# Minibinder variants against an alphaproteobacterial thioredoxin domain-containing protein

The starting design was a helical, 85-residue minibinder that lay with its first and fourth helices and two loops against a thioredoxin domain-containing protein from Alphaproteobacteria.

Target sequence (possibly one domain of the protein): MPVAAHATSDVELLPEPQLGDDGLHVQDWFLQSFLDIGEDLAEAQANGKGLVVVFEQSGCPYCREMHRVNLRDAAIVEQIRATFDVLQLDLRGSRAVTDTDGEELPERELARKWGVVFTPTLIFIPRDADPAGEPANTTAAAVMPGYFKPFHFASMFDYVATGAWRDRHFQDFITARAEKLREEGAEVEIWD

Starting binder: MTREETLEESLAFAKAFLNWHIQNDDFPGREQVIELLKQLIAELEKENPDVERVISLQEQAIEKMVAMHESRKDQLRFLISELRQ

Here is the predicted structure of the unmutated complex.
Amino acid sequence: MPVAAHATSDVELLPEPQLGDDGLHVQDWFLQSFLDIGEDLAEAQANGKGLVVVFEQSGCPYCREMHRVNLRDAAIVEQIRATFDVLQLDLRGSRAVTDTDGEELPERELARKWGVVFTPTLIFIPRDADPAGEPANTTAAAVMPGYFKPFHFASMFDYVATGAWRDRHFQDFITARAEKLREEGAEVEIWD
Amino acid sequence: MTREETLEESLAFAKAFLNWHIQNDDFPGREQVIELLKQLIAELEKENPDVERVISLQEQAIEKMVAMHESRKDQLRFLISELRQ
């Protein structure tokens, strides 16, 4: 059963997330990592999951929106947890992270290396990815640059998890998904 | 941020946005935004970019973008603000 496309009227809300000492929002289900991306990916894959790397930063209004709206939606979180581990990194952070090419960099330099320039940015590494000694971002199925409302957000996770990213453009995927929801009586506004 | 840093981030952002719009978005005004982003990238890649033209292109892109793009519009507004200092 694919993640139910989100209808705004029946959302079950999870508790409001707290800020951590680093100024990032806390989700207790986000991956607790030793910051070796190769090990994180291998662990996710052992459980049949992909890995999403999300770059955030302190004081980011759209990171807050993602946590307070999208990640308070129980159905969205349930689907994410079924299909991905989520690694949260700080765009301006100093923790050492080991990339899948063996390079160890502070979070901020990893962001620069991967071309991540604003937050939130989500990098979707699919469950069958093989970096083969290259940087992990080279295996990404998709990159979500910035905040997207729940429909697009949830749709991107399904797009990657189902493998649709290999043979369809995301726009075609969400159009088909929206049409099915409308046939079932939902109101879906793709661009609004 | 320094001006050099702001121009560098403006270029990276414009490239990321152009790639996203080419691959994923089909909204009213899409082709105009794509053209503006291409012009913005071309200006930012010059040895001495014209900052007023960079600002103007960013403002024009904001005007053509839709409500769904609010976080991306706010990033452009931030970059414009940094260039004006």

On binder helix 1, E9 formed a salt bridge with target R92, A12 and F13 met target V117 and F118, and W20 rested among target V143, P145, F148, M156 and F170. Binder N24, D26 and F27 touched target F170, Q171 and W191, respectively. Binder M68 sat against target F148, H152 and W191, while helix 4 covered target Y62, F118, Y147 and F148.

All structures and outcomes here came from computer prediction, and none was measured in an experiment. Each mutant was made from and compared with the parent, meaning the best design at that point. Mutations always refer to the binder.

1. D25S with D74P was predicted to be damaging. In the parent, D25 grazed target Q171, and D74 lay against target Y62 and hydrogen-bonded to it. The mutant could not be placed reliably. Proline cannot make that bond and may have disturbed helix 4, though neither mutation was tested alone.

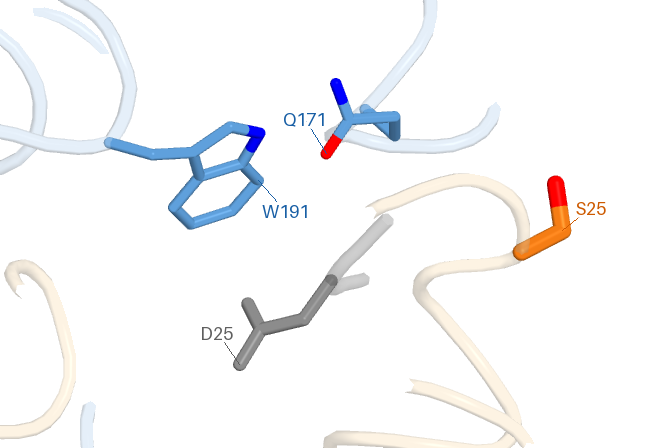
D25S laid onto the parent's pose, with the old side chain in gray, the new one in orange, and target Q171 and W191 in blue. Only one of the repeated predictions is pictured each time, with dashes for its possible hydrogen bonds; some don't hold up in repeat predictions, and the text doesn't count them.

2. S71Y reduced predicted binding. The serine had fitted against target Y62 and Y147, hydrogen-bonding to the Y147 backbone. The mutant's position on the target was uncertain, but an aromatic ring was plausibly too large for this space.

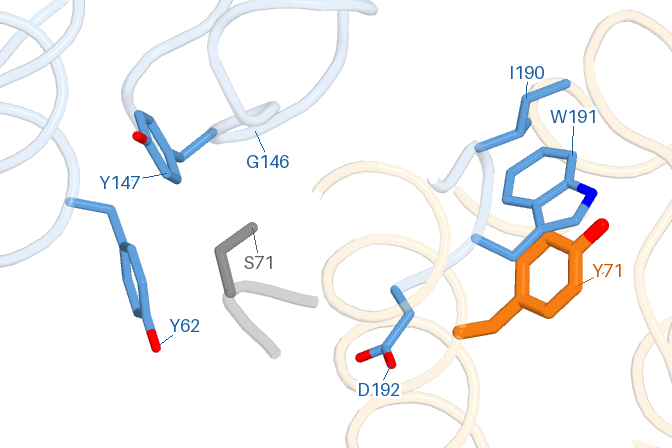
S71Y laid onto the parent's pose, near target Y62, G146 and Y147.

3. N24F with F27S was expected to enhance affinity greatly, and this mutant became the parent. Where N24 had met only target F170, F24 also reached A142 and M156, a nonpolar patch that should suit a phenyl ring better than an amide. S27 kept the contact with target W191. Binder F17 gained target F118, and the backbones of binder Q23 and D25 hydrogen-bonded to target Q171. The new ring offered a likely explanation, but the two mutations were not separated.

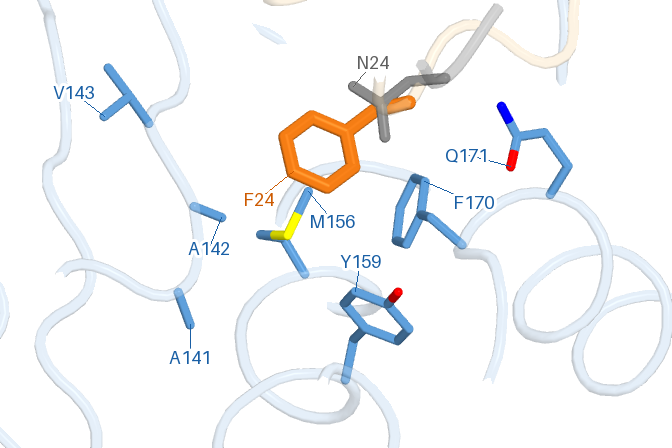
N24F with target A142, M156, Y159 and F170.

4. F24I with A67L was predicted to be tolerated, and the parent was kept. I24 held target M156 and F170 but lost A142, while L67 touched target D192 as alanine had. Elsewhere, binder W20 gained contacts and F13, F17 and Q23 lost some. A sizeable aliphatic residue could apparently stand in for the ring, at least in this pairing.

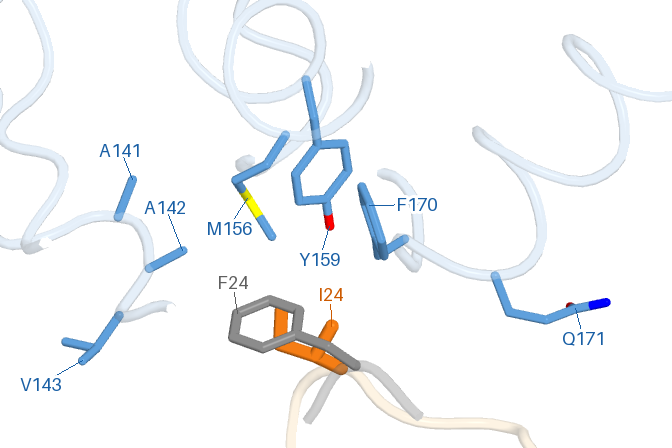
F24I with target A142, M156 and F170.

5. A12W with F13W sharply reduced predicted binding. Both original residues had leaned on target V117, and F13 also on F118. No dependable arrangement emerged for the mutant. Two adjacent indoles may have crowded this close-fitting part of helix 1, although either could have been responsible.

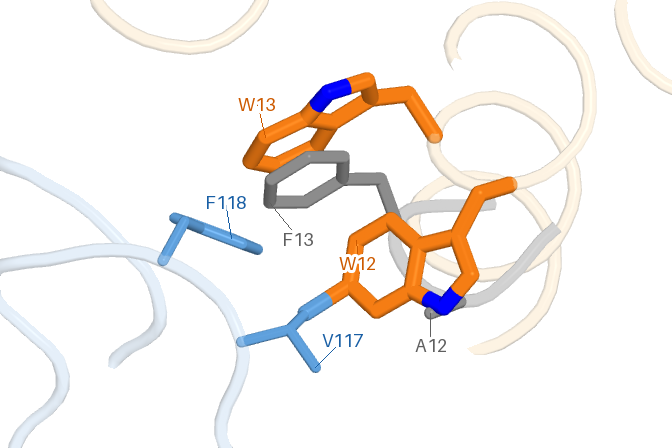
A12W and F13W with target V117 and F118.

6. E9D with L79Y was predicted to be advantageous, and both mutations were carried forward. Neither position had a steady target contact in the parent, where the starting salt bridge of E9 was absent. The shorter D9 now lay against target V117, which Y79 also brushed. Binder W20 gained target M144 and M156, and binder R72 gained target P145, while binder F13, F17 and Q23 lost contacts. The benefit may have come from a small resettling of the interface and could not be assigned to either mutation.

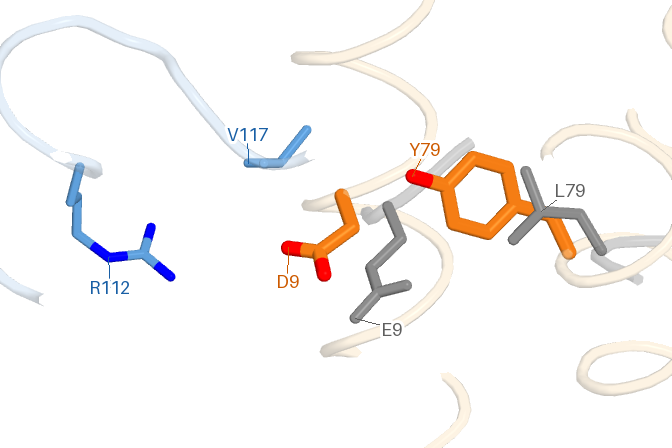
E9D and L79Y with target R112 and V117.

7. R72M left predicted binding unchanged and was not kept. Arginine had hydrogen-bonded to the backbones of target P145 and Y147 and rested against P145 and F148. Methionine gave up those bonds but touched target F118, G146 and F148, and binder D26 gained a hydrogen bond to target H152. The new contacts may have offset the loss.

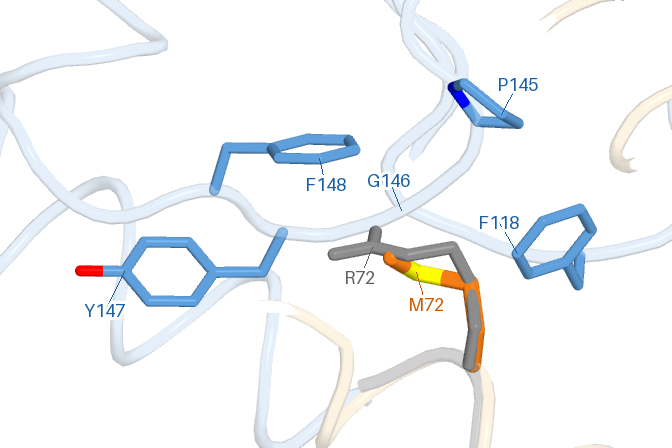
R72M with target F118, P145, G146, Y147 and F148.

8. Q23R with F24V was expected to reduce affinity. V24 retained target F170 but lost A142 and M156. R23 only skimmed target A141 and H169, without the backbone hydrogen bond that Q23 had made to H169. Valine probably underfilled the nonpolar patch, though the arginine may also have contributed.

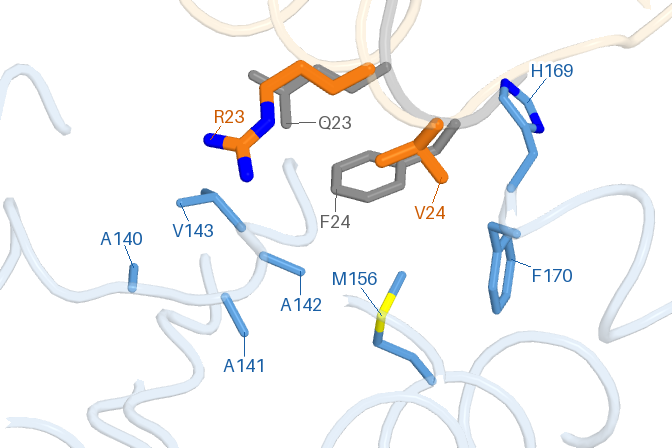
F24V and Q23R with target A141, A142, M156, H169 and F170.

9. Predicted binding was reduced by W20Y with Q23R. Y20 kept target P145 and F148 but no longer reached M144, M156 or F170. R23 preserved the backbone bond to target H169 and added a hydrogen bond to the backbone of target A141. Either the smaller ring or the new charge could have caused the decline.

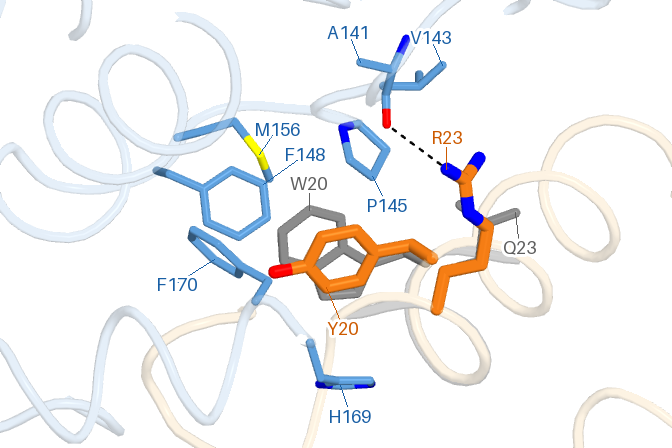
W20Y and Q23R with target A141, P145, F148, M156 and H169.

10. S71G was predicted to be tolerated, and the parent stayed. Glycine lost the hydrogen bond to target Y147 and made only faint contact with target Y62 and F118. The bond thus seemed dispensable, and comparison with S71Y suggested that small size mattered more.

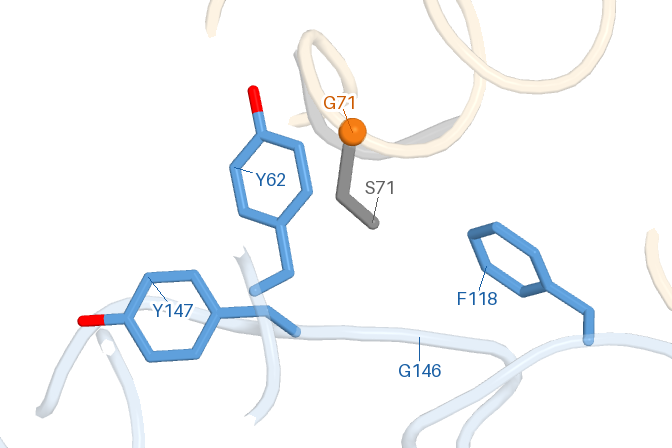
S71G with target Y62, F118, G146 and Y147.

11. R72I was predicted to be damaging. Isoleucine touched only target F148, losing the hydrogen bonds to the P145 and Y147 backbones. Since methionine had been tolerated without them, the shorter, β-branched side chain probably lacked the reach to compensate.

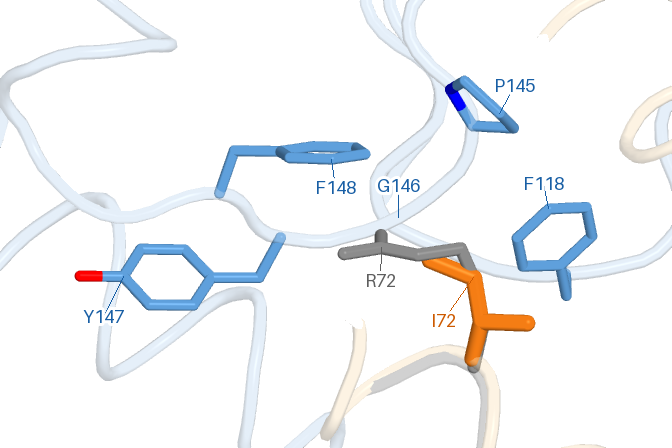
R72I with target P145, Y147 and F148.

12. With W20Y and I22F, predicted binding was about the same, and neither was kept. Y20 again contacted only target P145 and F148, and position 22 made no lasting target contact before or after. This pointed toward Q23R as a liability in mutant 9, unless F22 compensated here in a way the contacts did not show.

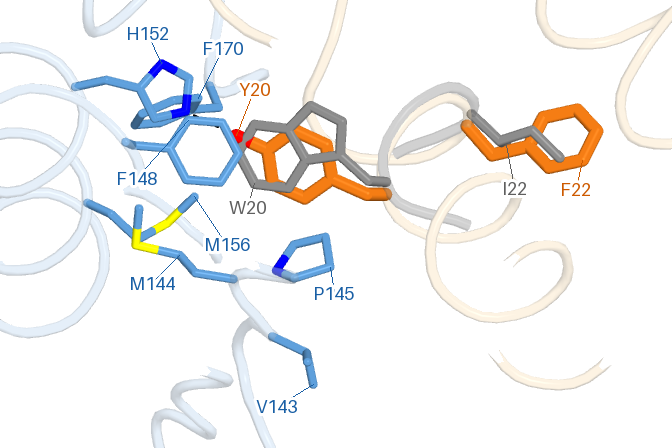
W20Y and I22F with target M144, P145, F148, M156 and F170.

13. D26H was expected to leave affinity unchanged and was not adopted. Both side chains lay against target Q171, suggesting that this loop position did not require a negative charge.

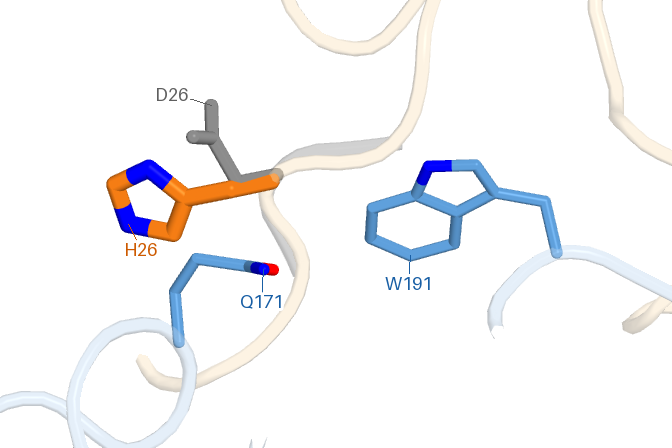
D26H with target Q171 and W191.

14. M68H was predicted to be tolerated, leaving the parent in place. Histidine matched methionine's contacts with target F148, H152 and W191 and kept the backbone-to-backbone hydrogen bond with W191. This aromatic cluster seemed to accept a ring as readily as a flexible chain.

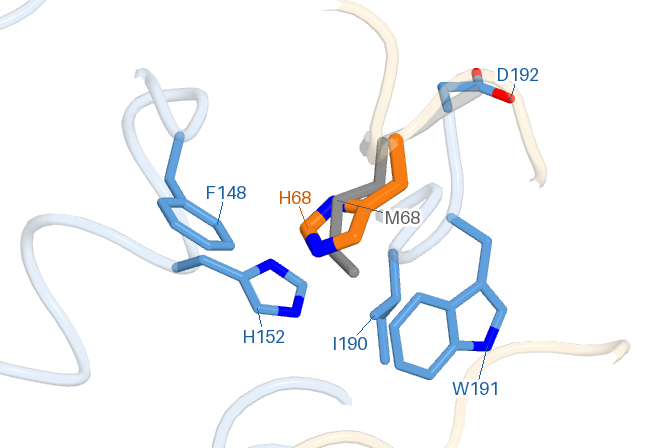
M68H with target F148, H152 and W191.

15. E70W with S71M was expected to reduce affinity severely. E70 had scarcely reached target Y62, whereas W70 lay against Y62 and Y147. M71 added target F118 and G146 to serine's contacts but lost the hydrogen bond to Y147. Binder R72 also lost its bond to target P145, and binder D9 left target V117. Despite the added contacts, the bulk may have displaced helix 4, consistent with S71Y, although neither mutation was isolated.

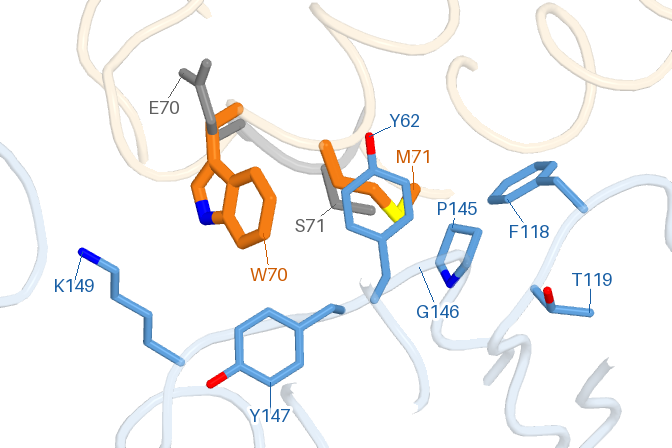
S71M and E70W with target Y62, F118, G146 and Y147.

16. S27W reduced predicted binding. Tryptophan touched target W191 as serine had, but binder P28 and V66 both lost contact with that residue. A large ring here may have obstructed its neighbours, which would also fit the gain in mutant 3, where F27 was replaced.

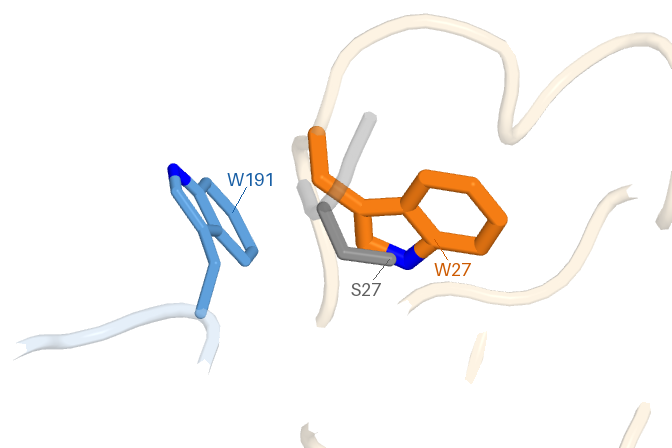
S27W with target W191.

17. Predicted binding was unchanged by D9K, which was not kept. Lysine met target V117 just as aspartate had, so charge appeared to matter little at this position.

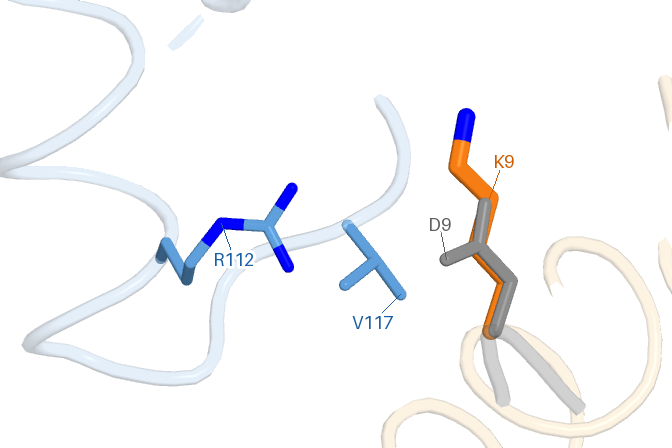
D9K with target R112 and V117.

18. A16M improved predicted binding and was carried forward. Alanine had only just reached target P145, whereas methionine extended to V116, T121, V143 and P145. The backbone of binder D25 gained a hydrogen bond to target Q171, binder H69 met target F148, and binder V66 left target W191. The long, flexible side chain probably filled a largely nonpolar space that alanine had left empty.

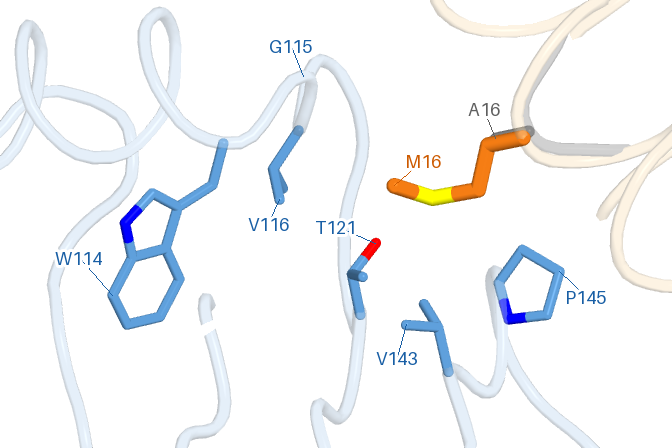
A16M with target V116, T121, V143 and P145.

Mutant 18 was the best design overall. It carried E9D, A16M, N24F, F27S and L79Y, its interface was modelled with confidence, and its predicted binding was greatly improved over the start.

Final binder: MTREETLEDSLAFAKMFLNWHIQFDDSPGREQVIELLKQLIAELEKENPDVERVISLQEQAIEKMVAMHESRKDQLRFYISELRQ

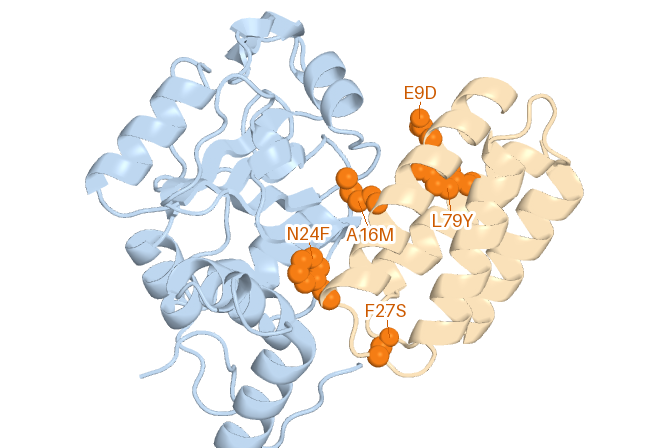
The final complex, with the target in pale blue, the binder in pale orange and the side chains that differ from the start as orange spheres.

Against this target, the predictions favored a row of substantial hydrophobic side chains on binder helix 1. These were methionine at 16 against target V116, T121, V143 and P145, an aromatic at 20 against target P145 and F148, and phenylalanine at 24 against target A142, M156, Y159 and F170. Tryptophan reached further than tyrosine at 20, although Y20 and I24 were each tolerated in one pairing.

Elsewhere on the binder, they favored small residues at 27 and 71, a long arginine or methionine at 72, and methionine or histidine at 68 beside target F148, H152 and W191. Charge at binder 9 and 26 seemed flexible, even though D9 formed a salt bridge with target R112 in the final model. The predictions disfavored large rings at 27 and 71 and isoleucine at 72. On the weaker evidence of paired mutations, they also argued against tryptophans at 12 and 13, added bulk across 70 and 71, arginine at 23, valine at 24 and proline at 74.